# Nanobody variants against an alphaproteobacterial nickel resistance protein

The target was a nickel resistance protein from Alphaproteobacteria.

Target sequence: MSHATDKDLVNRLKRANGHLASIVTMIEENRSALDVAQQLQAVIAALDKAKSKLVAHHIEHHLTETLGDLSPDMRDKLAQLSELAKYL

Starting nanobody, numbered sequentially along the chain: QVQLQESGGGLVQPGGSLRLSCAASGFTSDTVILSWVRQAPGEGREWVSSILVLDDSTYYADSVKGRFTIARDNVKNTLYLLMDSLKSDDTAVYYCAREDPLKPDDSWGQGTQVTVSS

Structure prediction before any mutation:
């Protein structure tokens, strides 16, 4: 995993973690279940995006190490495959 | 449609201060995250800071923590980045960004240049 990808992933996770802490506060303040559920879904979506970026980068890195540099078209196709990973 | 416009960049000496502004319109959701992202010449984009619309919680990259402050004004629909103790490494184009994790599209502004040089 590259140094730049490590920083991006860590920062995304730090933001999601802080957002989750805000949701705990919402629950402690007796905010409605609908409000809490919407915010929870936003955190889930952010974590799914972080996972998809990690998976796509890992796949691209492995292929680049094996087959050389990827064309921009192939990179787009791999990104699409990693988006599908959130349905597994 | 979300419209983002940055301003306030310029040339400043090391140790100086700047305030960036971003006029933001066309968003109302409590799940929105507003951010500053920068790009130095020849480098990729680097996340700088974010603020949650939900409760104004703030987050900073380690490289700017303690020196930069993100804030927003709900009445004026304006996002700010207050930059203190500027270093040459802070030289970059600074972009304001809006992200809603529940929606597929992020929005970015045109950017404002910050140059830290003696």
């Amino acid at each position: 995993m590259s140094h730049a990808t490590d920083k991006d992933l860590v920062n995304r996770l730090k933001r999601a973690n802080g957002h989750l802490a805000s949701i705990v506060t919402m629950i402690e303040e007796n905010r409605s279940a609908l409000d809490v559920a919407q915010q929870l879904q936003a955190v889930i979506a952010a974590l799914d995006k972080a996972k998809s970026k990690l998976v796509a980068h890992h796949i691209e890195h492995h292929l680049t190490e094996t087959l050389g540099d990827l064309s921009p078209d192939m990179r787009d196709k791999l990104a699409q495959l990693s988006e599908l990973a959130k349905y597994l | 449609q979300v419209q983002l416009q940055e301003s306030g960049g310029g040339l400043v000496q090391p140790g100086g201060s700047l305030r960036l502004s971003c006029a933001a319109s066309g968003f109302t959701s409590d799940t929105v995250i507003l951010s500053w992202v920068r790009q130095a010449p020849g480098e990729g984009r680097e996340w700088v800071s974010s603020i949650l619309v939900l409760d104004d919680s703030t987050y900073y990259a380690d490289s700017v923590k303690g020196r930069f402050t993100i804030a927003r004004d709900n009445v004026k629909n304006t996002l700010y980045l207050l930059m203190d103790s500027l270093k040459s490494d802070d030289t970059a184009v600074y972009y304001c960004a809006r992200e809603d994790p529940l929606k597929p599209d992020d929005s970015w502004g045109q950017g404002t240049q910050v140059t830290v040089s003696s």

Nothing here was measured; every structure and outcome is a computed prediction.

## 1. Binder Asp55 and Pro101

With glycine in place of Asp55 and alanine in place of Pro101, the binder was predicted to hold the target far more loosely than the parent sequence did. Asp55 in CDR2 had hydrogen-bonded to target Ser22, and Pro101 in CDR3 had rested against target Ala42. The variant could not be placed reliably on the target. Both replacements may have loosened their loops, but their effects could not be separated, and neither was kept.

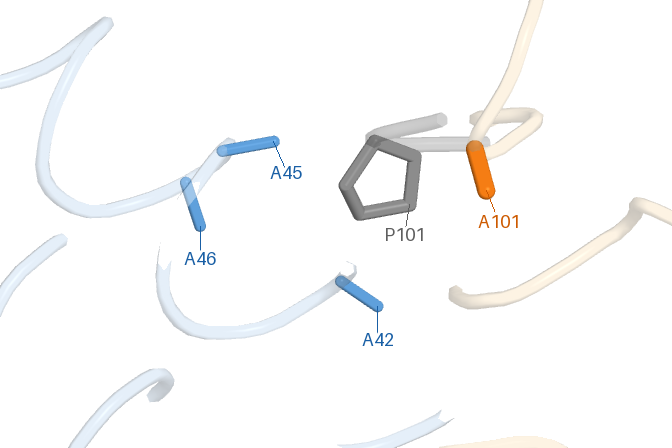
Alanine (orange) in place of Pro101 (gray), overlaid on the parent pose, with target Ala42, Ala45 and Ala46 in blue. The close-ups each come from a single predicted structure, whose polar contacts are dashed; only those that persist from model to model count as bonds in the text.

## 2. Binder Thr31

Given valine in place of Thr31, the variant was expected to fall short of the parent sequence in binding. Valine preserved this CDR1 position's contact with target Ala42, but binder Leu102 lost its own contact with that alanine. Valine resembles threonine with a methyl instead of the hydroxyl, so the hydroxyl may have mattered. Thr31 stayed.

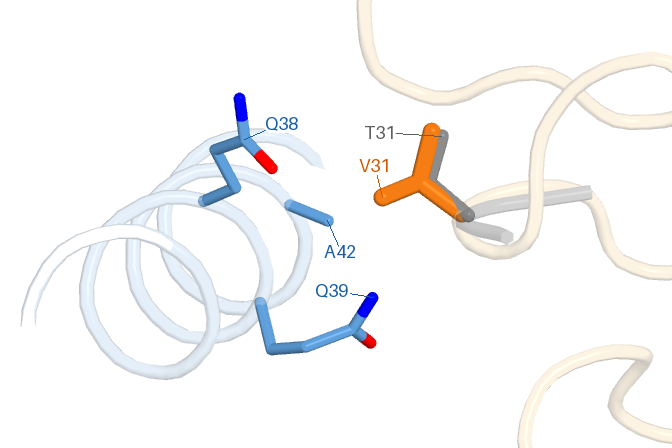
Valine in place of Thr31, beside target Gln38, Gln39 and Ala42.

## 3. Binder Leu102

For histidine in place of Leu102, predicted affinity decreased. The CDR3 leucine had lain against target Gln41 and Ala42, whereas histidine found no lasting partner and the binder shifted. Binder Val32, Leu54 and Pro101 gained contacts with target Ala42, Ser22 and Gln41, respectively, while binder Asp30 and Thr31 let go of target Gln39 and Ala42. A polar ring probably suited this helical surface less well than leucine, which was retained.

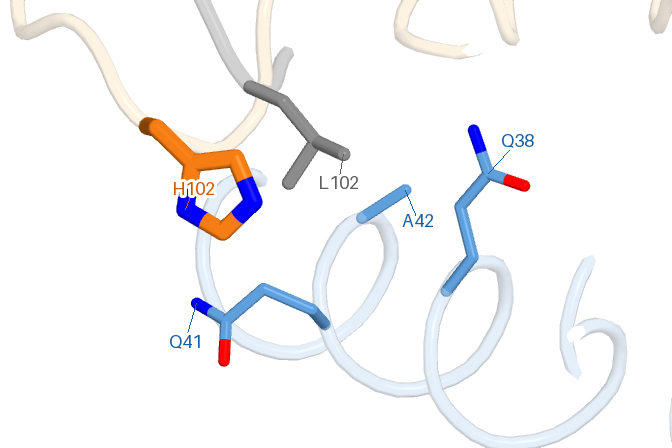
Histidine in place of Leu102, with target Gln38, Gln41 and Ala42.

## 4. Binder Thr31

With asparagine in place of Thr31, modelled binding weakened sharply. Threonine had touched target Ala42, but the variant gave no dependable pose to inspect. Together with the valine result, this suggested that the site favored threonine's combination of a compact branch and a hydroxyl. The replacement was dropped.

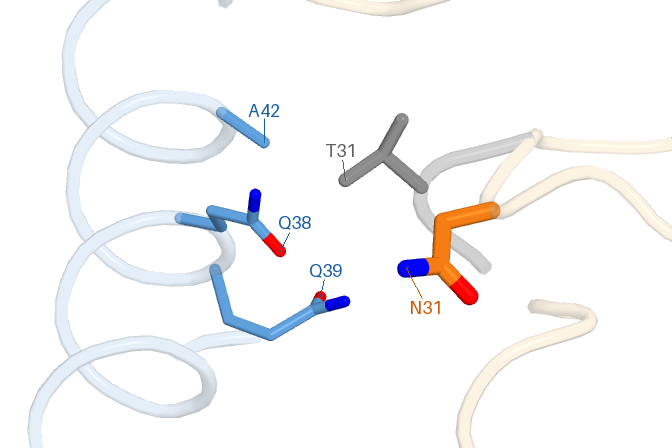
Asparagine in place of Thr31, overlaid on the parent pose near target Gln38, Gln39 and Ala42.

## 5. Binder Leu54

Upon introduction of phenylalanine in place of Leu54, the complex was predicted to form less readily. The ring kept this CDR2 position's contacts with target Met26 and Gln39 and also reached target His19 and Ser22, while binder Asp30 gained a hydrogen bond to target Gln39. These added contacts did not explain the decline. Leu54 remained.

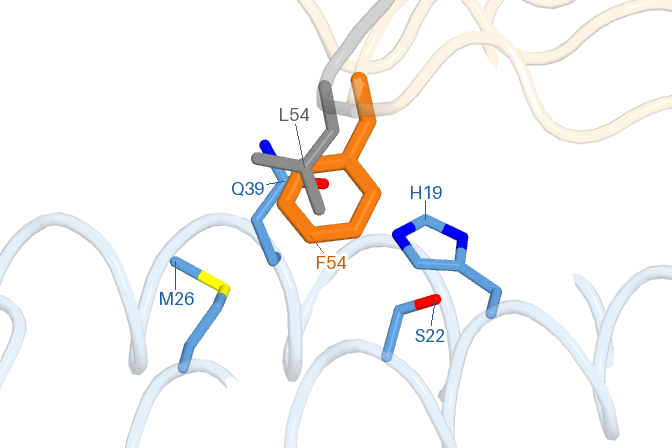
Phenylalanine in place of Leu54, among target His19, Ser22, Met26 and Gln39.

## 6. Binder Pro101

After tryptophan was put in place of Pro101, the modelled binder held the target more loosely than the parent sequence did. Proline had sat against target Ala42; tryptophan lay against target Gln38 and Gln41 instead. Binder Thr31 and Leu102 both lost target Ala42, and Leu102 also lost target Gln41. The bulky indole seemed to displace its neighbors, and it was not kept.

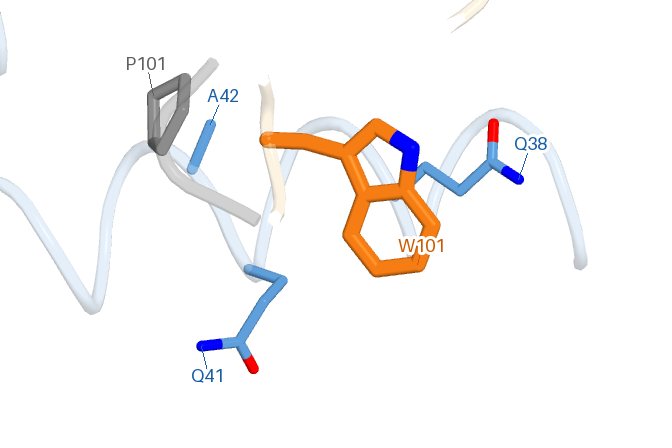
Tryptophan in place of Pro101, with the parent binder overlaid on the new pose beside target Gln38, Gln41 and Ala42.

## 7. Binder Ser57 and Leu102

Given threonine in place of Ser57 and asparagine in place of Leu102, the variant was expected to bind far less well than the parent sequence. Ser57 in CDR2 had only grazed target Ser22, while Leu102 had covered target Gln41 and Ala42. No trustworthy pose emerged. Loss of leucine's nonpolar surface was a plausible cause, although Thr57 could have contributed. Both were discarded.

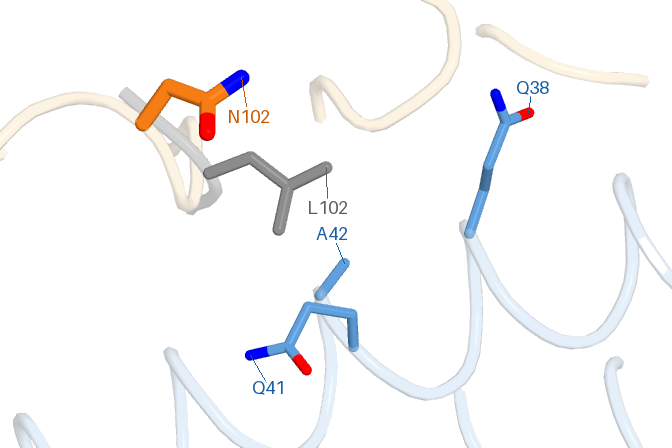
Asparagine in place of Leu102, with target Gln38, Gln41 and Ala42.

## 8. Binder Leu54 and Asp106

For aspartate in place of Leu54 and glycine in place of Asp106, computed affinity fell steeply. Leu54 had contacted target Met26 and Gln39, and Asp106 in CDR3 had formed a salt bridge with target Lys49. The variant's placement was uncertain. A charge beside methionine, removal of the salt bridge, or both could have been responsible. The parent sequence stood.

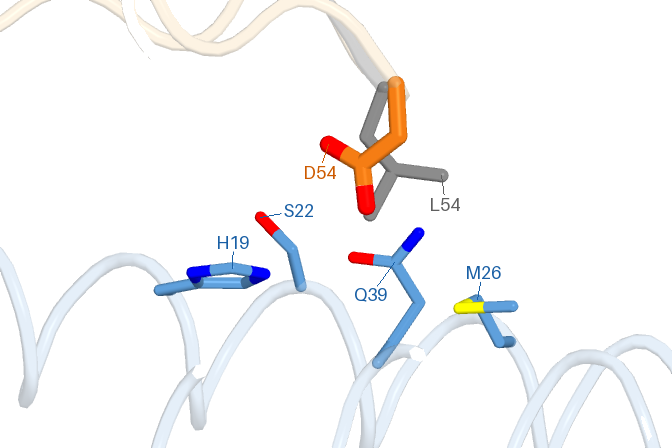
Aspartate in place of Leu54, overlaid on the parent pose among target His19, Ser22, Met26 and Gln39.

## 9. Binder Ser50

With aspartate in place of Ser50, predicted binding weakened. The CDR2 serine had scarcely reached target Arg15, whereas aspartate pressed against it and formed a salt bridge. However, binder Asp30 lost its backbone hydrogen bond to target Gln39, and binder Tyr59 left target Gly18. The new charge pair apparently did not repay those losses, and Ser50 stayed.

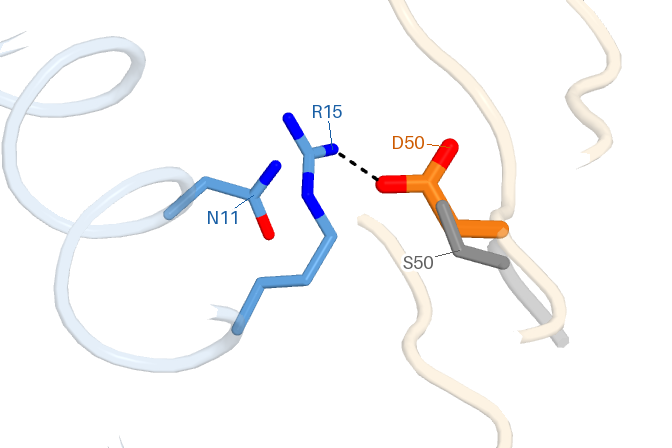
Aspartate in place of Ser50, near target Asn11 and Arg15.

## 10. Binder Leu54 and Pro101

Upon introduction of threonine in place of Leu54 and glycine in place of Pro101, the complex was predicted to form far less readily. The original side chains had met target Met26 and Gln39, and target Ala42, respectively. The variant had no reliable pose, perhaps because both loops gave up nonpolar surface at once. Neither replacement was carried forward.

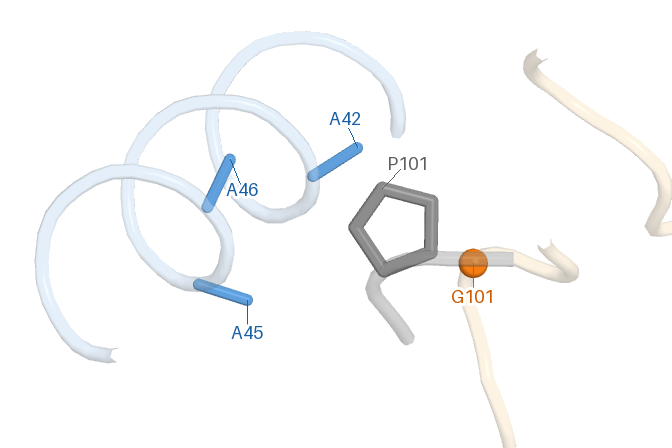
Glycine in place of Pro101, overlaid on the parent pose near target Ala42, Ala45 and Ala46.

## 11. Binder Asp30 and Lys103

After serine was put in place of Asp30 and leucine in place of Lys103, the binder was predicted to grip the target more tightly than the parent sequence did. Ser30 in CDR1 kept the backbone hydrogen bond to target Gln39 and added further hydrogen bonding to it. Position 103 in CDR3 made no persistent target contact before or after. Serine's hydroxyl suits a glutamine amide, but an indirect benefit from Leu103 could not be excluded. This variant became the parent sequence.

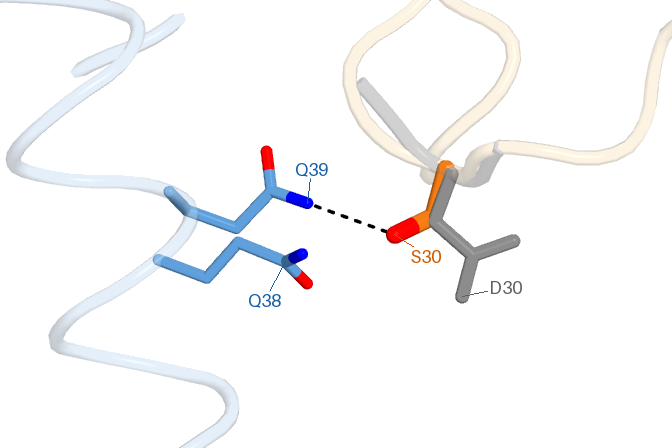
Serine in place of Asp30, beside target Gln38 and Gln39.

## 12. Binder Ile33

Given phenylalanine in place of Ile33, the variant was expected to surpass the parent sequence in binding. The CDR1 isoleucine had lacked a stable partner, whereas phenylalanine reached target Arg15, whose flat, charged end can pair well with an aromatic ring. Binder Leu54 gained target Ser22, and binder Pro101 gained target Ala45 and a backbone hydrogen bond to target Lys49. These gains apparently outweighed the loss of binder Ser30's hydrogen bonds to target Gln39 and binder Thr31's contact with target Gln38. Phe33 joined the parent sequence.

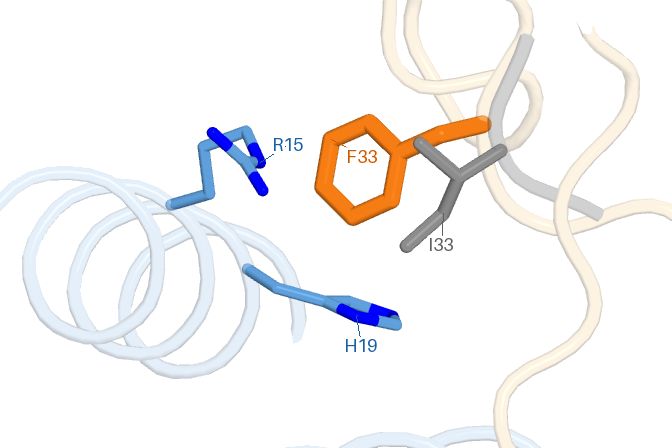
Phenylalanine in place of Ile33, with target Arg15 and His19.

## 13. Binder Leu54 and Leu102

For threonine in place of Leu54 and valine in place of Leu102, predicted affinity dropped greatly. Thr54 still touched target Gln39 and now hydrogen-bonded to target Ser22, but it gave up target Met26. Val102 lost leucine's contacts with target Gln41 and Ala45, and binder Pro101's backbone bond to target Lys49 disappeared. The new side chains were probably too short, though neither was tested alone. Both leucines stayed.

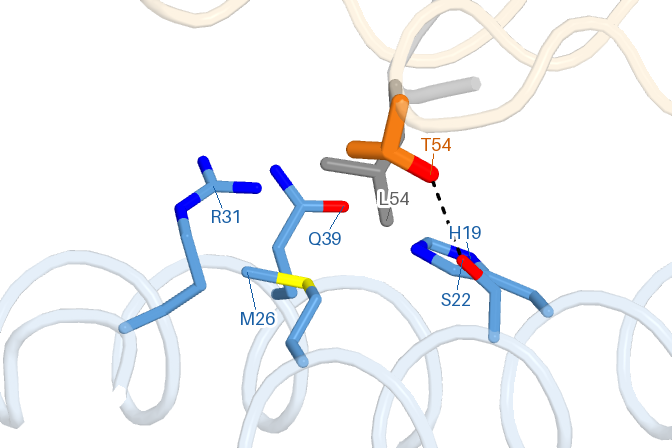
Threonine in place of Leu54, with target His19, Ser22, Met26, Arg31 and Gln39.

## 14. Binder Ser30 and Phe33

With aspartate in place of Ser30 and proline in place of Phe33, computed binding weakened greatly. The binder shifted, and position 33 met target His19 instead of Arg15. Asp30 made a backbone hydrogen bond to target Gln39, where Ser30 had been disengaged. Binder Thr31 regained target Gln38, and framework Arg45 and Trp47 formed backbone hydrogen bonds with target Asn11.

Against that, binder Leu54 and Asp55 lost target Ser22, and binder Pro101 lost its bond to target Lys49. Exchanging the aromatic ring for a backbone-constraining proline was a plausible but unisolated cause. Neither replacement was kept.

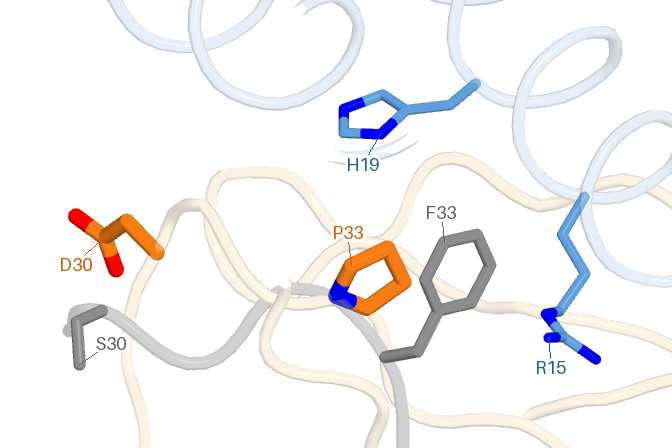
Proline in place of Phe33 and aspartate in place of Ser30, with target Arg15 and His19.

## 15. Binder Asp55

Upon introduction of leucine in place of Asp55, the complex was predicted to form much less readily. Leucine lay against target Ser22 and Thr25, and binder Leu102 gained target Ala42, but aspartate's hydrogen bond to target Ser22 was gone. Nonpolar contact seemed a poor substitute for a partner to that hydroxyl. Asp55 was retained.

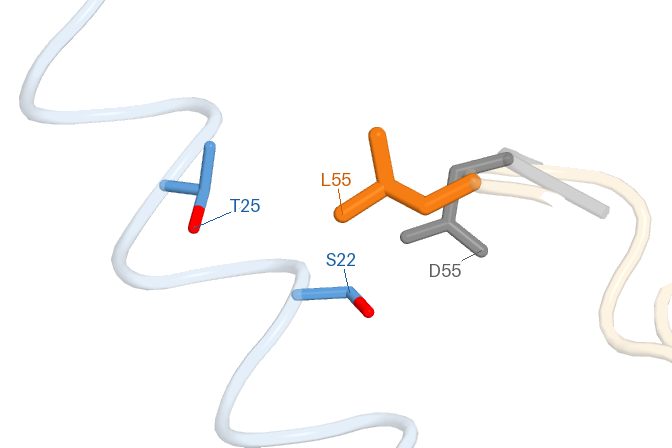
Leucine in place of Asp55, beside target Ser22 and Thr25.

## 16. Binder Asp55

After threonine was put in place of Asp55, the modelled binder held on more loosely than the parent sequence did. Threonine only brushed target Ser22, without the hydrogen bond. Binder Tyr59 lost target Gly18, and binder Pro101 gained target Ala42 but lost target Ala46 and its bond to Lys49. Polarity alone appeared insufficient, suggesting that aspartate's reach or charge mattered. The parent sequence was unchanged.

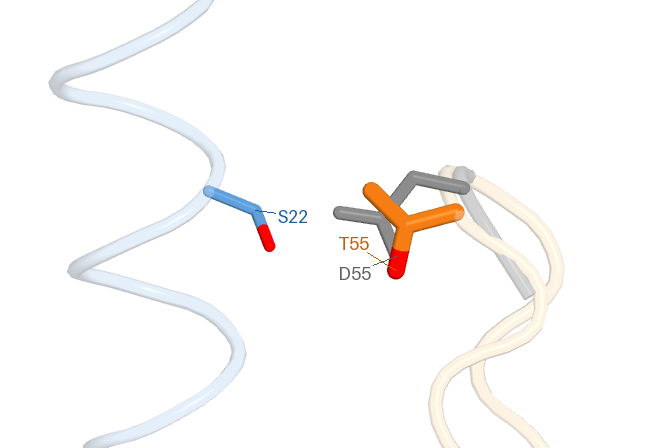
Threonine in place of Asp55, beside target Ser22.

## 17. Binder Val32

Given alanine in place of Val32, the variant was expected to bind better than the parent sequence. The CDR1 valine had only skimmed target His19 and Ala42, and alanine made no lasting contact. Nearby, binder Ser30 recovered a hydrogen bond to target Gln39, and binder Thr31 gained target Gln38 and Gln39. Binder Leu54 lost target Ser22, and binder Leu102 lost target Ala45. The smaller side chain may have let CDR1 settle closer to the helix. Ala32 was kept.

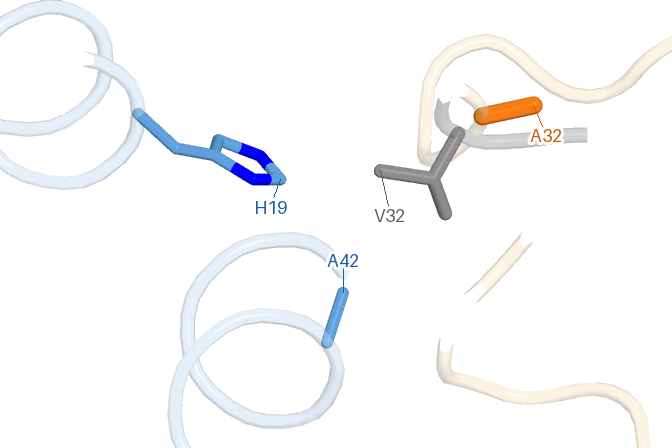
Alanine in place of Val32, with target His19 and Ala42.

## The final design

Variant 17 was the best overall, carrying Ser30, Ala32, Phe33 and Leu103. It was predicted to bind far better than the starting nanobody, and its interface was modelled with confidence.

Final sequence: QVQLQESGGGLVQPGGSLRLSCAASGFTSSTAFLSWVRQAPGEGREWVSSILVLDDSTYYADSVKGRFTIARDNVKNTLYLLMDSLKSDDTAVYYCAREDPLLPDDSWGQGTQVTVSS

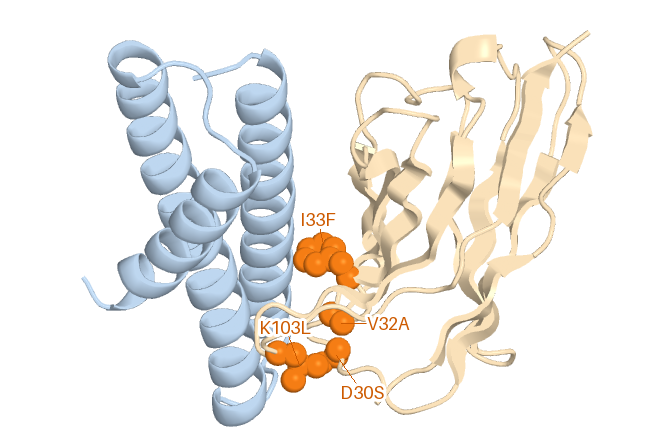
The final complex, with the target in pale blue, the binder in pale orange and side chains that differ from the start as orange spheres.

## What the predictions favored

Along the target's helical stretch from Asn11 to Met26, the predictions favored an aromatic ring at binder position 33, against target Arg15 and His19. They also favored leucine at 54, spanning target Met26 and Gln39, and aspartate at 55, hydrogen-bonded to target Ser22. Binder Trp47, Leu52 and Tyr59 lined the same stretch but were never varied.

Along the stretch from target Gln38 to Ala46, they favored binder Thr31's small, hydroxyl-bearing branch and the nonpolar Pro101 and Leu102, all gathered around target Ala42. A small residue at binder position 32 helped, apparently through its neighbors. Binder Ser30 and Leu103 were supported only as a pair.

The predictions disfavored bulky rings at binder positions 54 and 101, histidine at 102, valine or asparagine at 31, and every replacement tried at 55. Smaller or more polar residues at 54, 101 and 102 also fared poorly in paired replacements. Extra contacts, even the salt bridge from position 50, did not ensure better predicted binding, so each needed weighing against what the rest of the interface gave up.